Scientist: What surface does this nanobody cover on its target, the lipoyl-binding domain-containing protein from Paenibacillus?

Colleague: A stretch of strand and the loops around it, with both charged and hydrophobic side chains. All the structures and binding effects here are computed, and none is measured.

Scientist: The target sequence is: MFIKYEVISPFRGMVESVLSQESSYVYEGESLFVIRTAERLVHISAEYNGVVTGLHVQPGDEIMPGMILAHMGESMHTILMGSD

The starting nanobody is: QVQLQESGGGLVQPGGSLRLSCAASGLTRSYYYTGWFRQAPGKEREFVAMISRNGRVTDYADSVKGRFTISRDNGKNTVYLQMDSLKPEDTAVYYCAAGKGVYYDEEDVNDYASWGQGTQVTVSS

Structure prediction before any mutation:
């Protein structure tokens, strides 16, 4: 069993970089996206350890506040059970 | 509470090199990124470079790209700034800083929660 959560942008802008890949494990605090706003580059980081289960944007995409950028799996339970 | 201590500053001729160190102690696991900033007399503190806690993300101010390299030492809680091809305009007090937000502007001093006291770098003939 695992818990999913959404990585949501609070920023309006354009995706500058996507720093993770689907199915990769990421650690809390790891930067996942860099967003170009009108004045600056801002980072969006993982809030929890987990697996990137879906990526919904790529570099060059325009984004709006509240837009879902990624889906995350918070737990390692499914990975451990699947490897048996 | 994280405590940060810079070292490695000094006087160097143009074209020379220095390596700055930022040693962290205390609750270092509570911070997600480390930055270097600098402040010349009469100017505002400006961003120089940033490294994420795991070292996978780095970025630099345009004025130092290709000349400066930020890195970290596994296991010693130390971040380094290697400064090559130094110019007189690099003269400043250099500060390291650590931040903990999941949404952050790497260039915004207000996104860094802890600061060192600074180390002077002087580049002159």
């Amino acid at each position: 069993m695992f818990i999913k959560y959404e990585v949501i942008s609070p920023f309006r802008g354009m995706v500058e970089s996507v720093l993770s890949q689907e199915s990769s494990y990421v650690y809390e605090g790891e930067s996942l996206f860099v967003i170009r706003t009108a004045e600056r580059l801002v980072h969006i980081s993982a809030e929890y350890n987990g697996v990137v289960t879906g990526l919904h944007v790529q570099p060059g995409d325009e984004i709006m506040p509240g837009m879902i950028l990624a889906h995350m799996g918070e737990s390692m339970h499914t990975i451990l059970m699947g490897s048996d | 509470q994280v405590q940060l201590q810079e070292s490695g500053g000094g006087l160097v001729q143009p074209g020379g090199s220095l390596r700055l160190s930022c040693a962290a102690s205390g609750l270092t696991r509570s911070y997600y990124y480390t930055g270097w900033f600098r402040q010349a007399p009469g100017k505002e503190r400006e961003f120089v470079a940033m490294i994420s806690r795991n070292g996978r993300v780095t970025d630099y101010a345009d004025s130092v790209k290709g000349r400066f390299t930020i890195s970290r030492d596994n296991g010693k809680n130390t971040v380094y700034l290697q400064m090559d091809s130094l110019k007189p305009e690099d003269t400043a007090v250099y500060y390291c800083a650590a931040g903990k937000g999941v949404y952050y502007d790497e260039e915004d001093v207000n996104d860094y929660a802890s600061w060192g006291q600074g180390t002077q770098v002087t580049v002159s003939s």

Numbering runs sequentially along each chain, with no antibody scheme. In the binder's CDR3, Glu106 hydrogen-bonds to the target's His43. What does Glu106 to Leu do?

Colleague: Predicted affinity is much lower, and the mutant has no reliable pose. Leucine cannot accept a hydrogen bond from the histidine, which probably explains the loss.

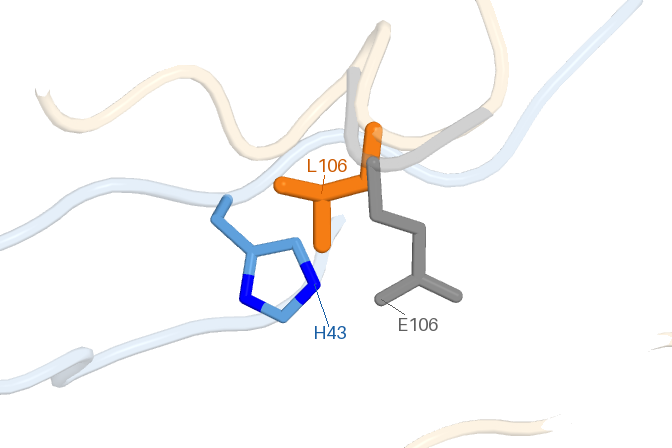
Glu106 to Leu, laid onto the parent's pose near His43, with the old side chain gray, the new one orange and target residues blue. Here and below, any dashes link polar atoms that lie close in one sampled model; a bond that most other predictions lack is treated as absent in the text.

Scientist: The binder's Tyr104 pairs backbone to backbone with the target's His43, makes another hydrogen bond to it and packs against it. How about Tyr104 to Arg?

Colleague: That is predicted to impair binding severely, leaving no dependable placement. A flexible cation seems a poor substitute for the broad ring lying against His43.

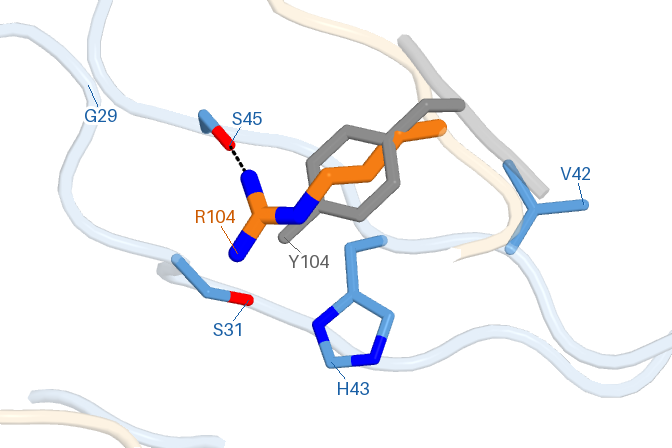
Tyr104 to Arg, with the target's Ser31, His43 and Ser45.

Scientist: Next door, Tyr103 rests against the target's Pro10, Phe11 and Ile44. What about Tyr103 to Gly?

Colleague: The edit is predicted to be strongly deleterious, and the complex becomes uncertain. Glycine leaves that hydrophobic patch uncovered and may also loosen CDR3.

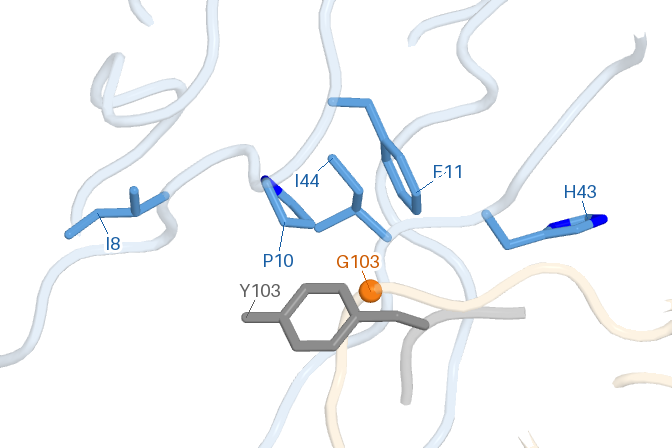
Tyr103 to Gly, with the target's Pro10, Phe11 and Ile44.

Scientist: In CDR1, Tyr32 hydrogen-bonds to the target's Glu28 and packs against Glu28 and Gly29. And Tyr32 to Lys?

Colleague: Predicted affinity is lower, with no trustworthy pose. Lysine could in principle pair with Glu28, but charge apparently cannot replace the ring and its hydroxyl.

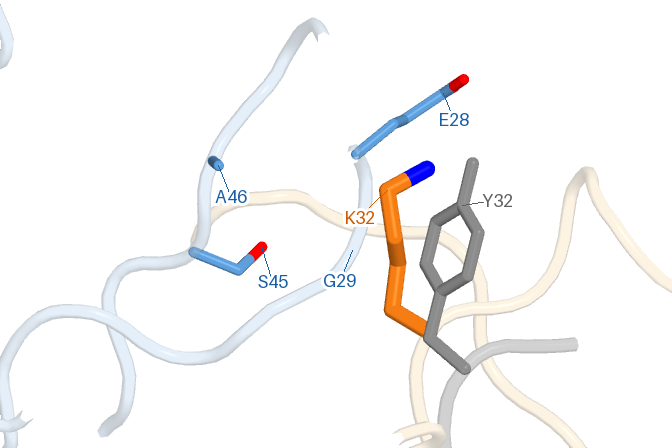
Tyr32 to Lys, with the target's Glu28 and Gly29.

Scientist: Back in CDR3, Asp105 lies against the target's Arg40 and forms a salt bridge with it. What happens with Asp105 to Leu?

Colleague: Binding is predicted to be greatly impaired, and no clear binding mode emerges. Leucine is uncharged, so the likely cost is the lost partner for Arg40.

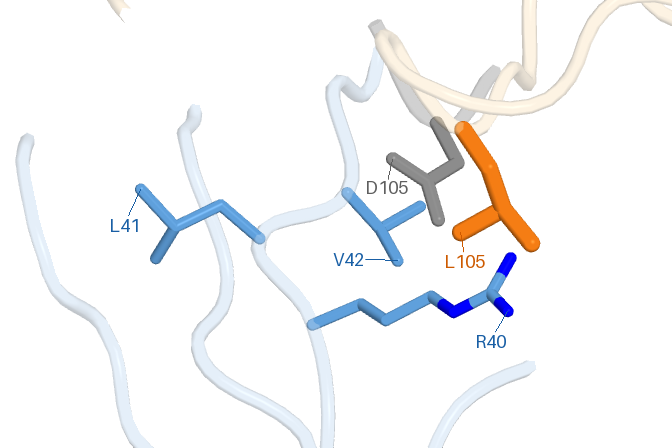
Asp105 to Leu, with the target's Arg40, Leu41 and Val42.

Scientist: Val102 in CDR3 pairs its backbone with that of the target's Ser45 and packs against Ser45 and Glu47. How does Val102 to Ile fare?

Colleague: Predicted affinity is higher, so this mutant becomes the parent sequence. The contacts stay the same. Isoleucine keeps the beta-branching that suits an extended backbone, and its extra carbon may fill the space better.

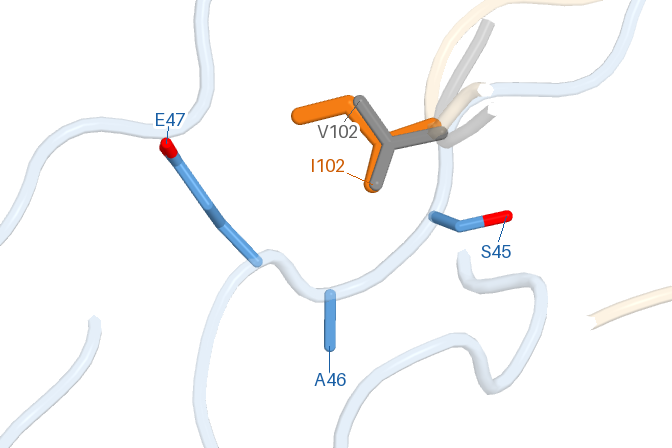
Val102 to Ile, with the target's Ser45, Ala46 and Glu47.

Scientist: Beside it, the binder's Gly101 has no consistent contact with the target. What does Gly101 to Asn give?

Colleague: It is predicted to be beneficial, and it joins Ile102 in the parent sequence. The asparagine only grazes the target's Ser45, too little to explain the gain. Replacing glycine may steady the loop.

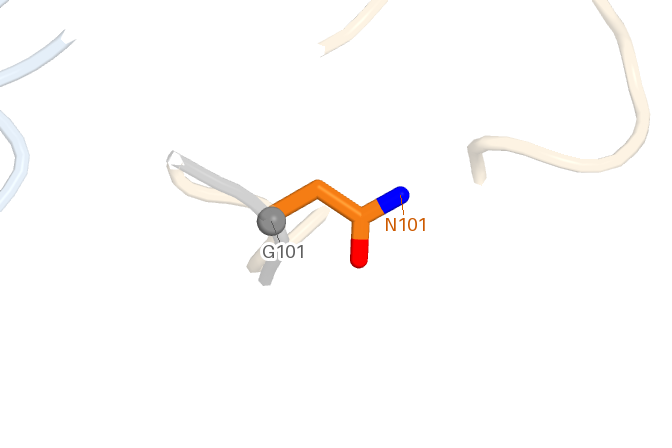
Gly101 to Asn, with no target residue close enough to draw.

Scientist: In this parent, Asp105 has its salt bridge to the target's Arg40 and packs against both Arg40 and Val42. What about Asp105 to Arg?

Colleague: This mutant has lower predicted affinity. The new arginine still lies against Arg40, but the salt bridge and the Val42 contact are gone. Together with the leucine result, that suggests a need for negative charge, though charge alone doesn't explain why arginine keeps a pose.

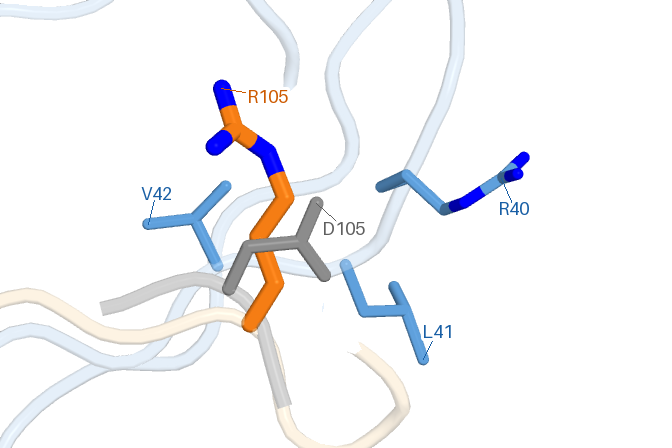
Asp105 to Arg, with the target's Arg40, Leu41 and Val42.

Scientist: Glu106 still has its hydrogen bond to the target's His43. How does Glu106 to Tyr compare?

Colleague: Predicted affinity is far lower, and the binder cannot be placed with confidence. Tyrosine can hydrogen-bond, but a bulky neutral ring probably cannot reproduce the carboxylate's reach and charge.

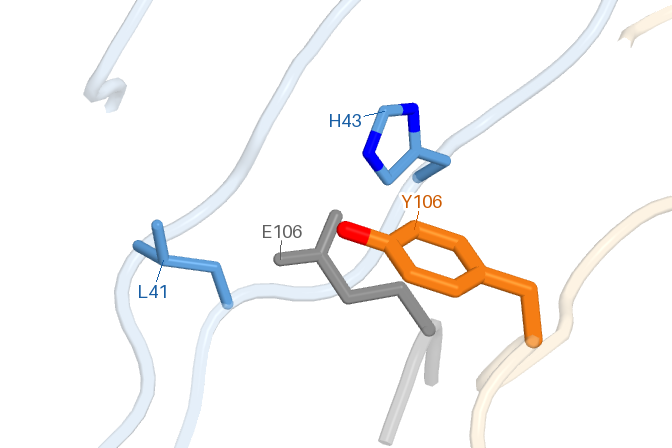
Glu106 to Tyr, with the target's Leu41 and His43.

Scientist: Ile102 now makes backbone hydrogen bonds with the target's Ser45 and packs against Ser45 and Glu47. And Ile102 to Pro?

Colleague: The prediction is that it impairs binding. Proline keeps the hydrogen bonds and the Glu47 contact, but stops packing against Ser45. The binder's Tyr103 gains a hydrogen bond to Glu47, while Arg56 in CDR2 loses its salt bridge to the target's Glu30. The rigid ring may fit less snugly and shift the binder.

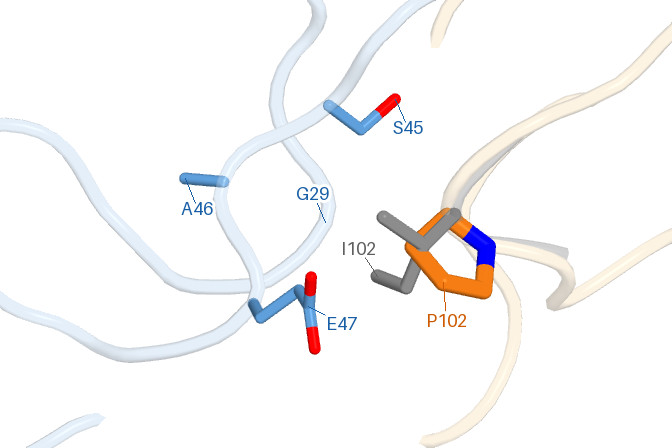
Ile102 to Pro, with the target's Ser45, Ala46 and Glu47.

Scientist: Tyr32 still sits against the target's Glu28 and Gly29, hydrogen-bonded to Glu28. What does Tyr32 to Trp do?

Colleague: It is predicted to be deleterious. Tryptophan preserves the packing but loses the hydrogen bond. The binder's Arg53 also loses its bond to the Glu28 backbone, although Glu106 picks up contact with the target's Leu41. An aromatic ring alone seems insufficient.

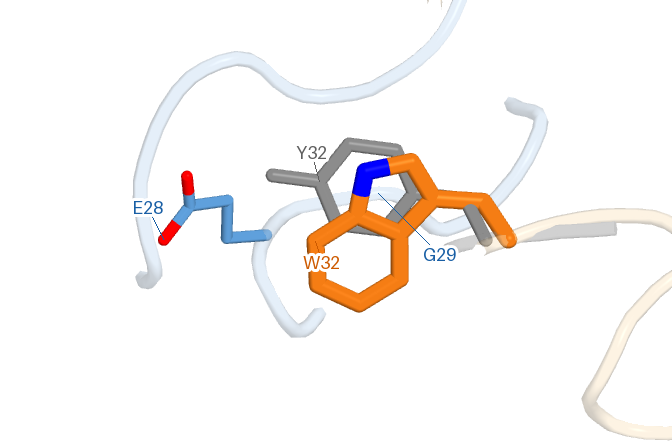
Tyr32 to Trp, with the target's Glu28 and Gly29.

Scientist: And Tyr32 to Ser, at that same spot against Glu28 and Gly29?

Colleague: Again, predicted affinity is lower. Serine touches Gly29 and hydrogen-bonds to its backbone, but no longer reaches Glu28. Tyrosine appears to suit this spot because it supplies both a flat face and a far-reaching hydroxyl.

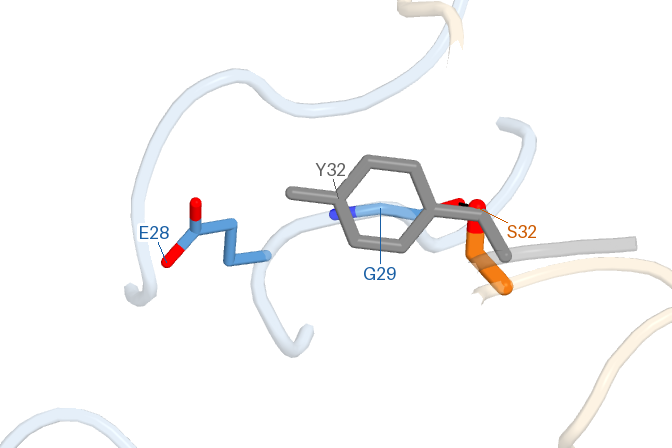
Tyr32 to Ser, with the target's Glu28 and Gly29.

Scientist: Returning to Glu106 and its hydrogen bond with the target's His43, what about Glu106 to Val?

Colleague: Valine is predicted to impair binding. It packs against His43 without a hydrogen bond, and the binder's Arg56 loses its salt bridge to Glu30. Being smaller, it may be easier to accommodate than leucine or tyrosine, but none of them supplies the carboxylate.

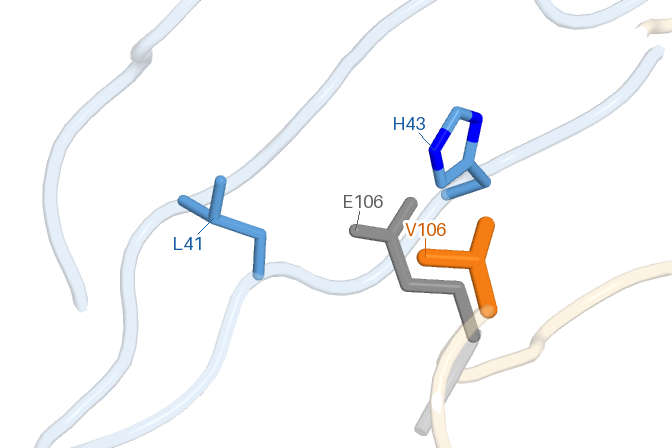
Glu106 to Val, with the target's Leu41 and His43.

Scientist: Arg29 in the binder's CDR1 makes no lasting contact with the target. How does Arg29 to Ser turn out?

Colleague: The edit is predicted to improve binding, and the parent sequence takes it on. Serine makes no lasting contact either, yet the binder's Glu106 now packs against the target's Leu41 and pairs backbones with it. The effect looks indirect, and the contacts don't show how it arises.

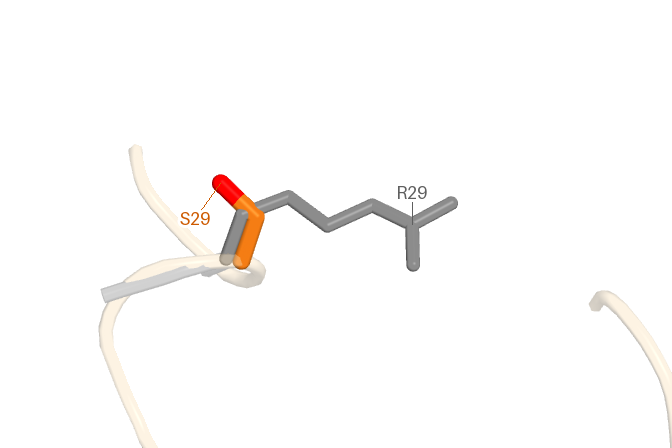
Arg29 to Ser, with no target residue close enough to draw.

Scientist: In this parent, Glu107 of CDR3 packs against the target's Arg40 and forms a salt bridge with it. What about Glu107 to Pro?

Colleague: Predicted affinity is sharply lower, with no convincing pose. Proline removes the charge and constrains the backbone, and either could be responsible.

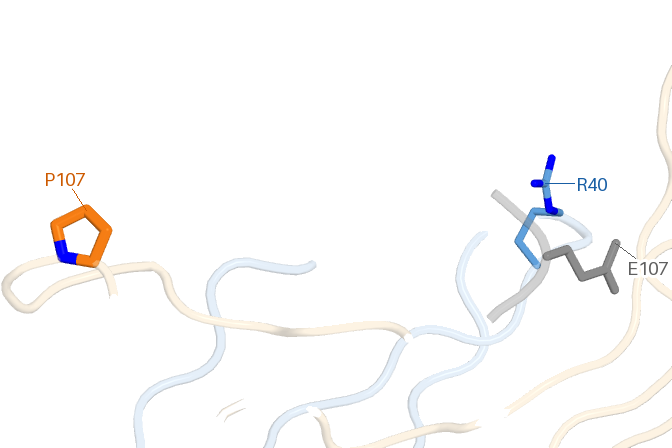
Glu107 to Pro, laid onto the parent's pose near the target's Arg40.

Scientist: Tyr104 retains its backbone pairing, further hydrogen bond and packing with the target's His43. How about Tyr104 to His?

Colleague: Histidine is predicted to be highly deleterious, and the pose is unresolved. It is aromatic and polar, but shorter than tyrosine. As with arginine, the result suggests that tyrosine's particular shape and hydroxyl matter.

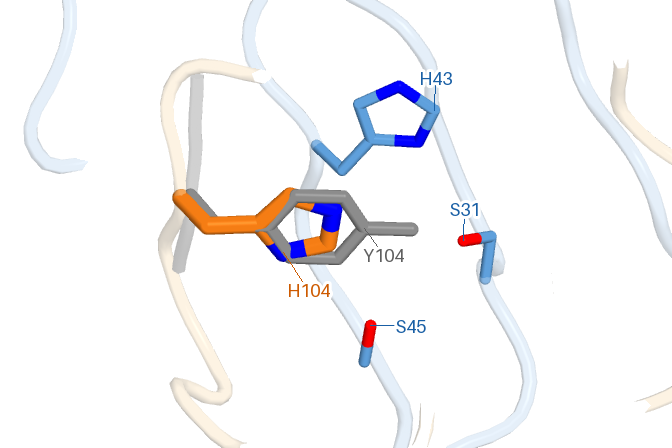
Tyr104 to His, with the target's Ser31, His43 and Ser45.

Scientist: Asp59 in CDR2 just brushes the target's Leu41. What does Asp59 to Met do?

Colleague: Predicted affinity comes out lower. Methionine packs against the target's His43, but the binder loses Arg56's hydrogen bond to the Leu19 backbone, Asp105's contact with Val42 and Glu106's backbone pairing with Leu41. The longer side chain may nudge the partners out of alignment.

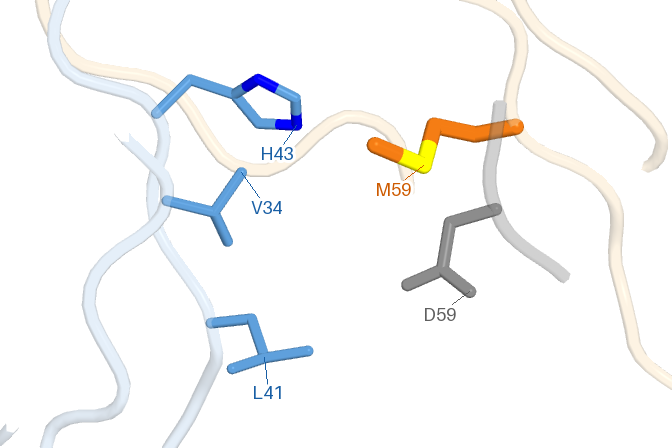
Asp59 to Met, with the target's Leu41 and His43.

Scientist: Which design is best overall?

Colleague: The one combining Arg29 to Ser, Gly101 to Asn and Val102 to Ile. Its predicted affinity is much higher than the starting nanobody's, and its interface is modelled with confidence.

Its sequence is: QVQLQESGGGLVQPGGSLRLSCAASGLTSSYYYTGWFRQAPGKEREFVAMISRNGRVTDYADSVKGRFTISRDNGKNTVYLQMDSLKPEDTAVYYCAAGKNIYYDEEDVNDYASWGQGTQVTVSS

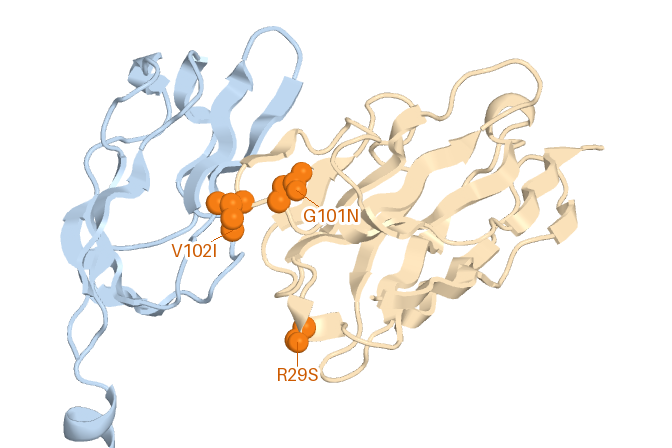
The final complex, with the target pale blue, the binder pale orange and the side chains that differ from the start as orange spheres.

Scientist: So what does this target want from a binder?

Colleague: The predictions favor a CDR3 that pairs its backbone with the target's strand at Leu41, His43 and Ser45. Along that loop, they favor isoleucine at 102, tyrosine at 103 over the hydrophobic patch of Pro10, Phe11 and Ile44, and tyrosine at 104 against His43. Acidic side chains follow, with Asp105 and Glu107 facing Arg40, and Glu106 facing His43.

In CDR1, they favor Tyr32 against the target's Glu28 and Gly29. In CDR2, Arg53 bonds to the Glu28 backbone, Asn54 and Arg56 engage Glu30, and Val57 covers Leu19, though no edit tests these directly.

The predictions argue against replacing those tyrosines or acids, putting proline at 102 or 107, or placing methionine at 59. The predicted gains come from a conservative enlargement at 102, and from Ser29 and Asn101, which have little or no contact with the target.